Engineer: The target is sarcosine oxidase subunit gamma from Bacteroidota, possibly just one domain of it: MIAKGSPLDGMNVGSATTVSIRELPGMQSIDLRVAPGSEAQAAIIKVLDVDLPAKTGKISEGELNESYALCLAPDWWLIVGLIDTEEKLRLLKDQFHFSVVNVSGQRTTIELEGPNAREVLAHLWEQDLRDKNFPVGSVSQGLMAKAPVIVCHIAPNRYRLMVRSSFAVHLWKTLIDAAEEYLMPN

The starting design is a 69-residue minibinder: MKEYEKKLYERLDEFREDFKEYLKKSPVSDPKVDLDNYLYYWLNENAGDDLSDEVFMELFEKIYEEVVG

How does it sit on the target?

Analyst: Mostly along its second helix, where K32, V33, D36, N37, Y40 and Y41 meet a target surface that includes R33, W76, Q141, L143 and R164. The preceding loop adds P27, V28 and D30. Binder K25 in helix 1 forms a salt bridge with target D75, and helix 3 reaches target S166 and F167. All structures and binding effects here are computed, not measured, and may be mistaken.

Engineer: Binder N37, in helix 2, lies against target W76 and hydrogen-bonds to Q141. Would the N37L mutant be preferred over the starting baseline for engaging the target?

Analyst: No, the baseline is predicted to bind better, and it stays. The mutant has no reliable placement on the target. Leucine is similar in size but its side chain cannot hydrogen-bond, which probably matters here.

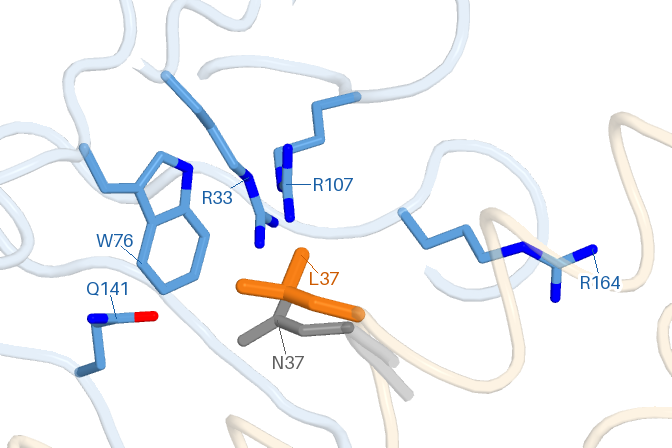
N37L, with the old side chain gray, the new one orange, and target R33, W76, R107, Q141 and R164 blue. Dashes in these pictures mark polar contacts in a single prediction; only those that persist from model to model count as bonds in the text.

Engineer: In helix 2, D36 touches target P148 and salt-bridges to R164, while Y40 touches target R164 and hydrogen-bonds to Q106. Is D36H/Y40F bad news for binding?

Analyst: Yes, predicted binding suffers, and the bound arrangement becomes uncertain. Losing either the negative charge or the hydroxyl could be responsible, but this mutant cannot separate them.

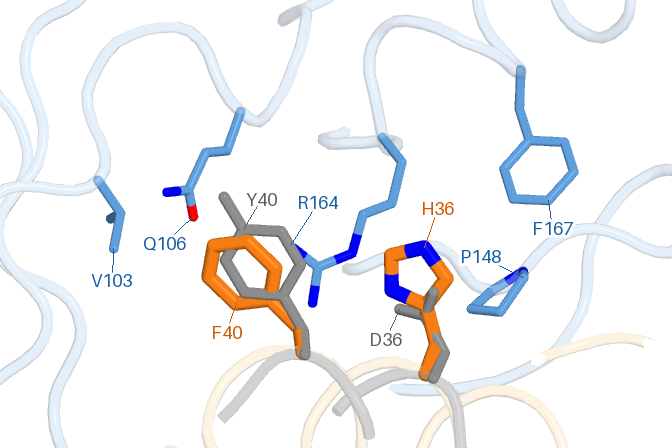
D36H/Y40F laid onto the earlier design's pose, with target Q106, P148 and R164.

Engineer: N46, also in helix 2, has no lasting contact with the target. Assume N46T is introduced. Is binding predicted to drop?

Analyst: Yes, it is predicted to drop, and no dependable pose emerges. Contacts don't explain this. Threonine branches close to the backbone and may unsettle the helix.

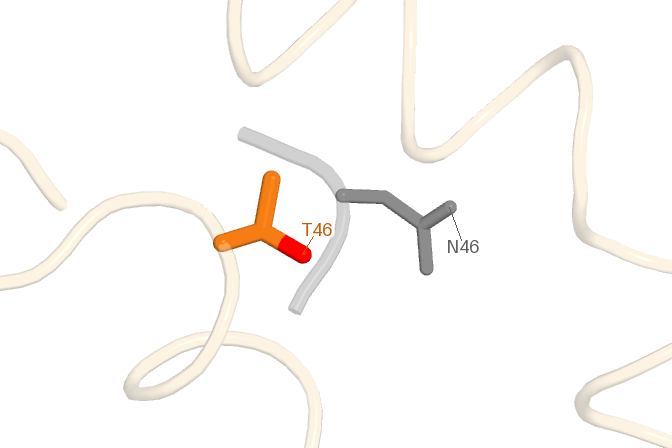
N46T, with no target residue near enough to draw.

Engineer: V55 and F56 in helix 3 also lack consistent target contacts. Is V55E/F56Y going to bind worse?

Analyst: No, better, by the prediction, so it becomes the baseline. Binder Y56 now rests against target R164, and binder Y40 picks up target V103, while E55 stays free of the target. Tyrosine may suit the polar surroundings of an arginine, but neither mutation can take the credit alone.

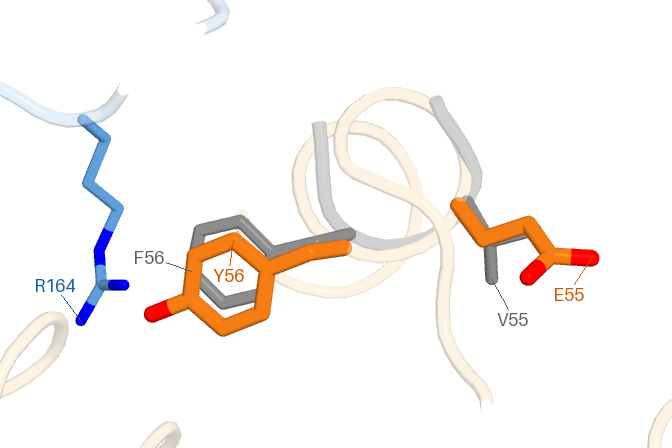
V55E/F56Y, with target R164.

Engineer: Back to binder N46, still off the interface. Would N46K bind weaker than the baseline, or stronger?

Analyst: Stronger is the prediction, and it is carried forward. K46 doesn't engage the target either. Elsewhere, binder N37 gains a backbone hydrogen bond with target R33, and binder Y40 lets go of target V103. Lysine favors helices more than asparagine or threonine does, which could account for both results here.

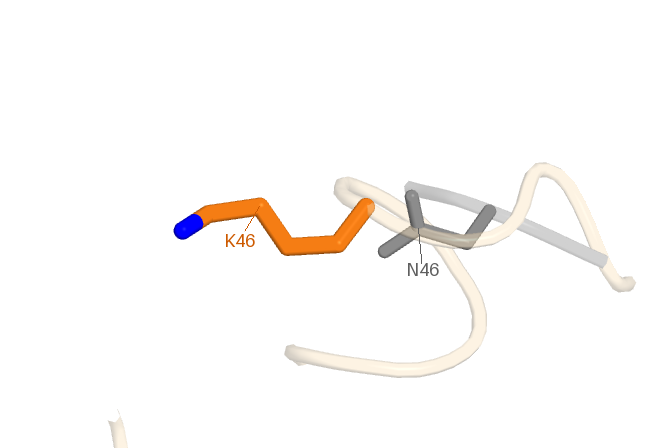
N46K, with the old binder laid onto the new pose and no target residue close enough to show.

Engineer: Its helix 2 neighbor A47 makes no stable target contact. Would A47L be preferred over the baseline?

Analyst: Yes, it is expected to bind better, and it joins the baseline. L47 stays off the target, while binder D53 gains a hydrogen bond to the backbone of target S166 and binder D36 loses its packing with target R164. The effect looks indirect, perhaps through firmer packing within the binder.

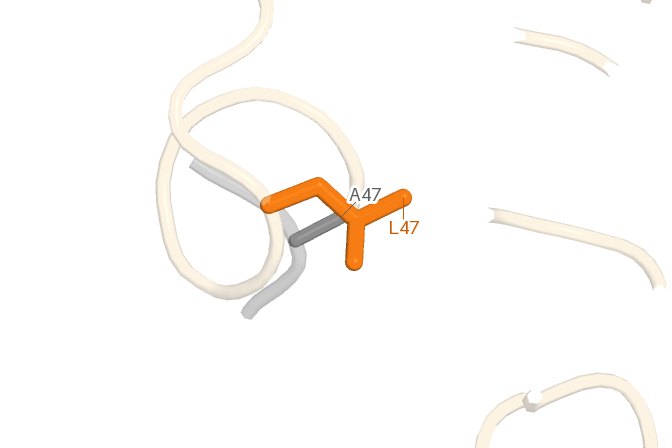
A47L, with no target residue within drawing range.

Engineer: So D53, in helix 3, now bonds to the backbone of target S166. Is D53N bad news for binding?

Analyst: No, good news: predicted binding rises, and the baseline takes it on. N53 bonds to the backbone of target G105 instead. Binder D36 regains its packing with target R164, and binder Y40 recovers the packing and hydrogen bond it has with target Q106 in the starting design. Asparagine can donate a side-chain hydrogen bond where aspartate normally only accepts, which may seat this region better.

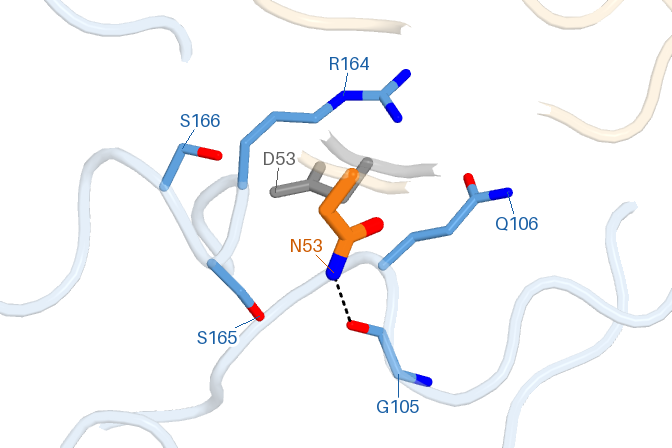
D53N, with target G105, Q106, R164, S165 and S166.

Engineer: Y41 in helix 2 leans on target R33 and S99. Assume Y41F is introduced. Is binding predicted to drop?

Analyst: Yes, it is predicted to drop, so Y41 stays. Phenylalanine touches the same residues, so the contacts offer no explanation. The hydroxyl may simply suit these polar neighbors.

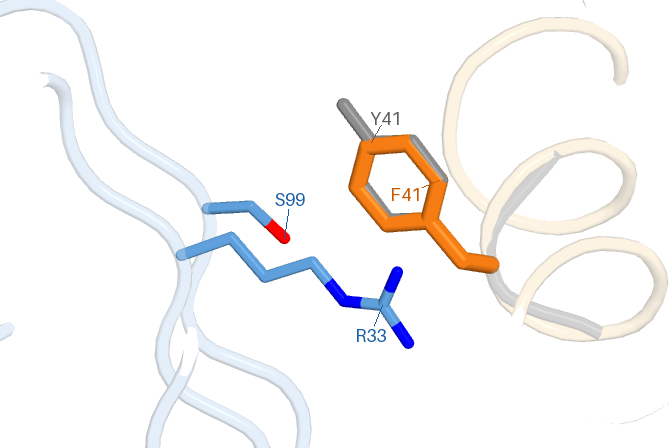
Y41F, with target R33 and S99.

Engineer: Binder Y40 both packs against target Q106 and hydrogen-bonds to it. Is Y40A going to bind worse?

Analyst: Yes, worse, as modelled. Alanine loses those interactions and only grazes target R164. A methyl group is probably too short to fill the space the ring occupies.

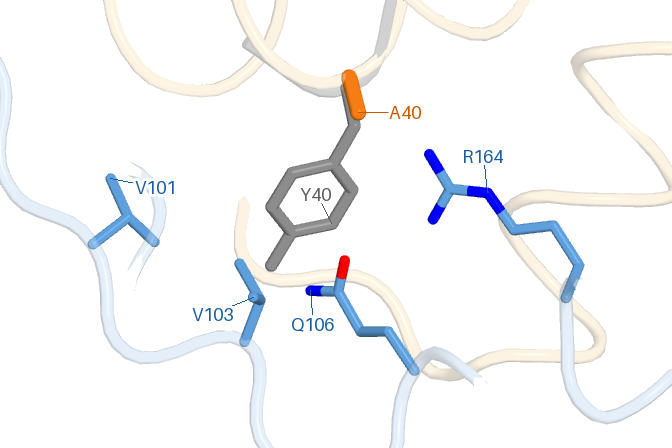
Y40A, with target V101, V103, Q106 and R164.

Engineer: Y22 in helix 1 just brushes target R33 and W76. Would Y22D bind weaker than the baseline, or stronger?

Analyst: Much weaker, the prediction says. D22 holds no contact with the target, binder P27 loses target A73, and binder M57 loses target S166. So large an effect from so light a contact suggests the ring helps hold the binder in shape.

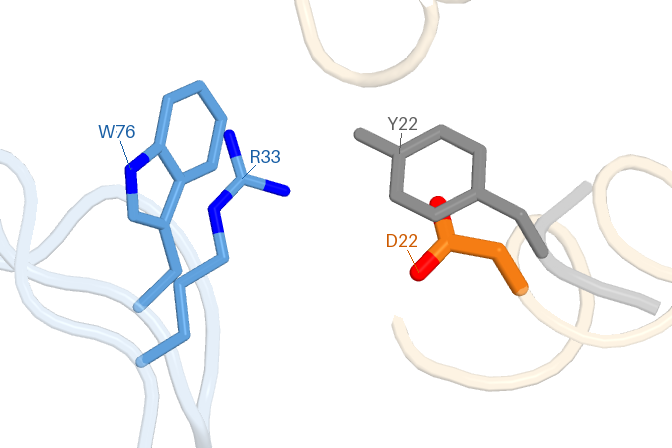
Y22D, with target R33 and W76.

Engineer: Binder N37 meets target W76, bonds to Q141 and has that backbone bond with R33. M57 in helix 3 lies against target S166 and F167. Would N37V/M57Q be preferred over the baseline?

Analyst: No, the baseline is predicted to bind far better, and the mutant has no trustworthy pose. Valine removes a hydrogen-bonding amide, and glutamine puts a polar group by a phenylalanine. Either or both could be the cause.

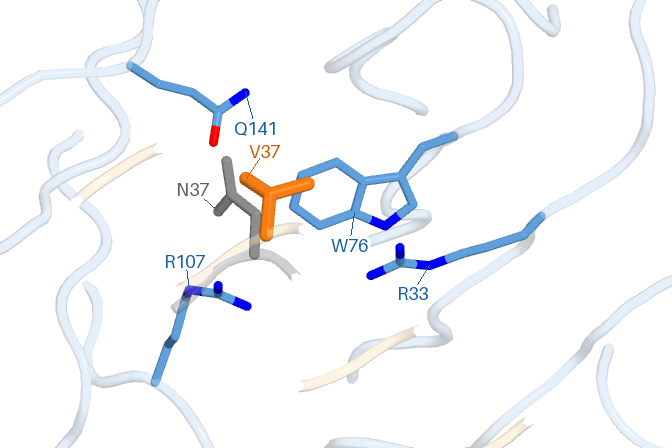
The N37V mutation of N37V/M57Q, with target R33, W76, R107 and Q141.

Engineer: P27, in the binder's loop, nestles against target T56 and A73. Is P27A bad news for binding?

Analyst: Yes, computed binding suffers. Alanine gives up those contacts, although binder V33 gains one with target Q141. Proline's ring probably supplies both packing surface and loop stiffness.

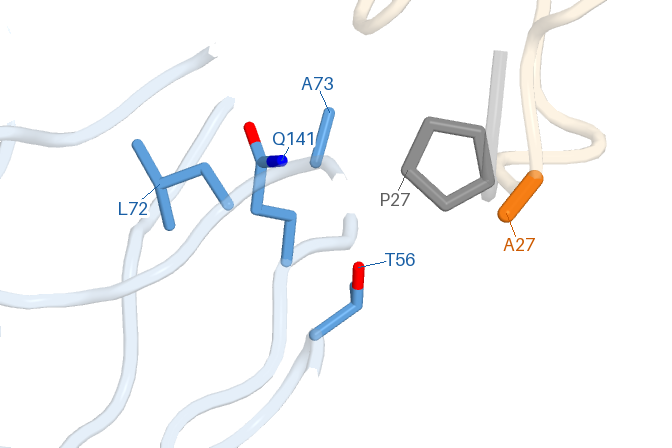
P27A, with target T56, L72, A73 and Q141.

Engineer: L8 in helix 1 has no regular target contact, while binder N37 engages target R33, W76 and Q141. Assume L8M/N37E is introduced. Is binding predicted to drop?

Analyst: Yes, it is predicted to drop sharply, with no clear bound pose. The new charge at the interface is the likelier cause, though the pair alone cannot establish that.

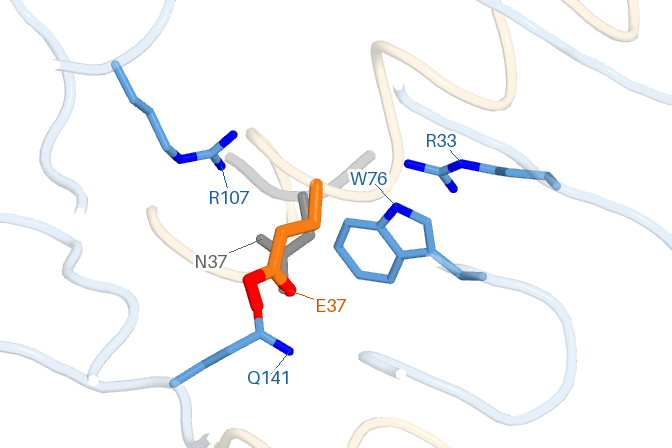
The N37E mutation of L8M/N37E, with target R33, W76, R107 and Q141.

Engineer: Take N37E by itself, replacing that same asparagine. Is it going to bind worse?

Analyst: Yes, far worse in the prediction, again without a reliable pose. N37E therefore does harm without L8M. Despite the target arginines nearby, glutamate may be too long, and it lacks the amide's hydrogen-bond donor.

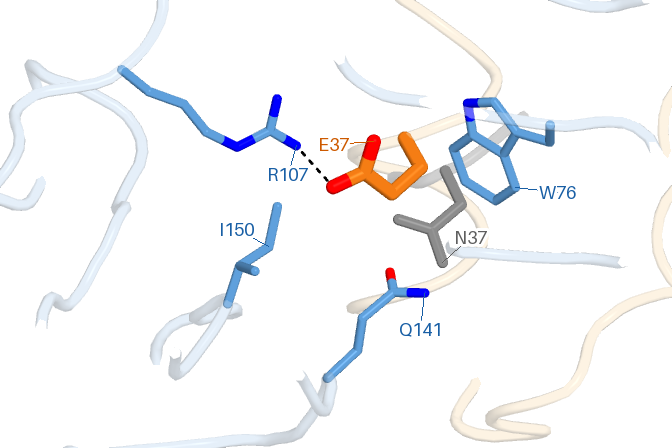
N37E, with target W76, R107, Q141 and I150.

Engineer: Return to binder Y22 and its light touch on target R33 and W76. Would Y22E bind weaker than the baseline, or stronger?

Analyst: Weaker is the expectation, though less severely than with aspartate. E22 sits near target D75, where the like charges probably repel. Both acidic replacements also remove whatever support the ring provides.

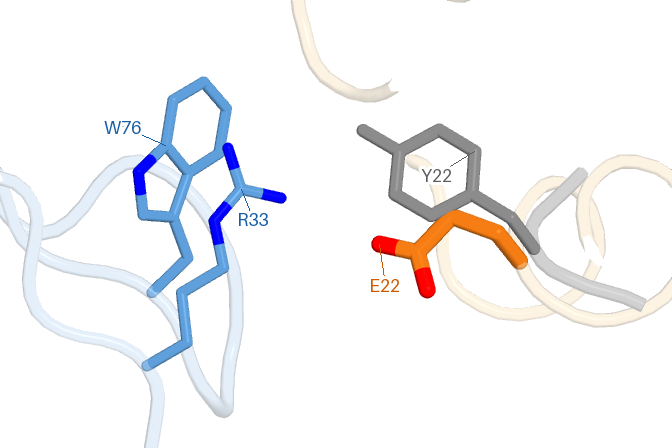
Y22E, with target R33 and W76.

Engineer: K32 in helix 2 lies along target L143 and P148 and hydrogen-bonds to the backbone of target K146. Would K32E be preferred over the baseline?

Analyst: No, the baseline is predicted to bind far better. Glutamate keeps the packing but loses the hydrogen bond. Binder N44 also loses target V101, and binder M57 loses target S166. Lysine's amine probably donates to a backbone carbonyl, which a carboxylate cannot do.

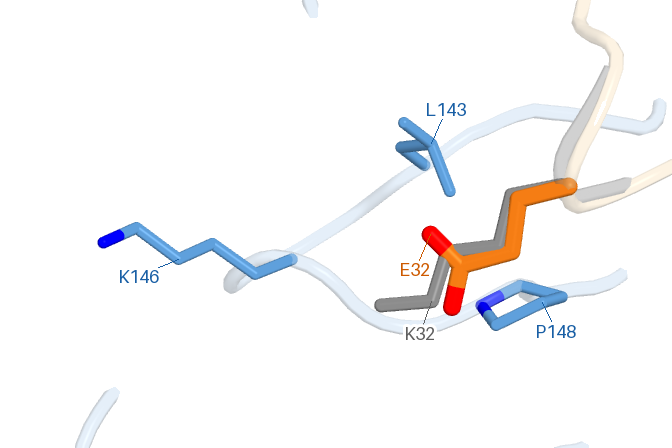
K32E, with target L143, K146 and P148.

Engineer: N37Y puts a ring where the binder's asparagine meets target R33, W76 and Q141. Is that bad news for binding?

Analyst: Yes, modelled binding suffers greatly, and the mutant's position on the target is unresolved. Tyrosine is probably too bulky for this site.

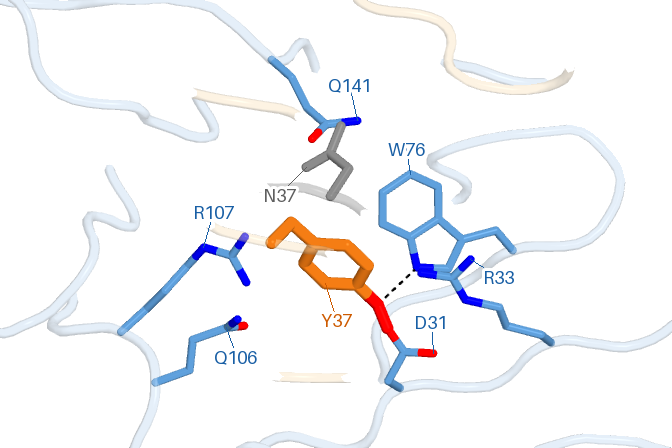
N37Y, with target D31, R33, W76, Q106, R107 and Q141.

Engineer: Assume N37Q is introduced, giving a longer amide among those same target residues. Is binding predicted to drop?

Analyst: Yes, it is predicted to drop a long way. Yet Q37 keeps the asparagine's contacts and adds packing with target Q141 and a hydrogen bond to target R107. Binder D36 also gains a salt bridge to that arginine, while binder M57 loses target S166. The contacts don't explain so large a fall, though the extra length may strain the fit.

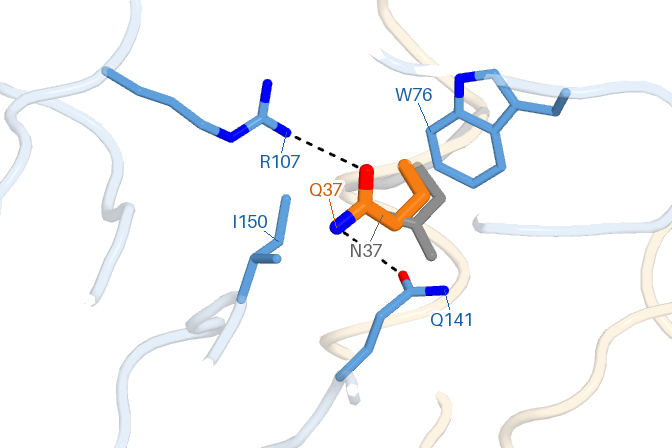
N37Q, with target W76, R107, Q141 and I150.

Engineer: Which design comes out best overall?

Analyst: The one carrying N46K/A47L/D53N/V55E/F56Y, which is predicted to bind far better than the start and has a confidently modelled interface: MKEYEKKLYERLDEFREDFKEYLKKSPVSDPKVDLDNYLYYWLNEKLGDDLSNEEYMELFEKIYEEVVG

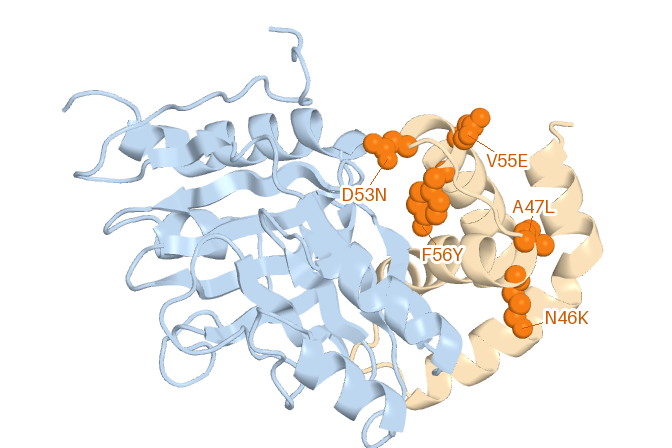
The whole final complex, with the target pale blue, the binder pale orange, and side chains that differ from the start as orange spheres.

Engineer: What does this target want from a binder?

Analyst: The predictions favor a second helix with closely fitted polar side chains. That means asparagine at 37 against target W76 and Q141, lysine at 32 reaching the backbone of target K146, and tyrosines at 40 and 41 by target Q106 and R33. Binder D36 pairs with target R164 and binder M57 covers target F167, though neither is tested alone. Around them, the predictions favor proline at binder position 27, tyrosine at 22, asparagine at 53 and the E55/Y56 pair. Off the interface, K46 and L47 help, possibly by steadying the binder.

They disfavor acids at binder positions 22 and 32, threonine at 46, alanine at 27 or 40, and removing the hydroxyl at 41. At 37 they disfavor every replacement tried, even a glutamine that adds contacts.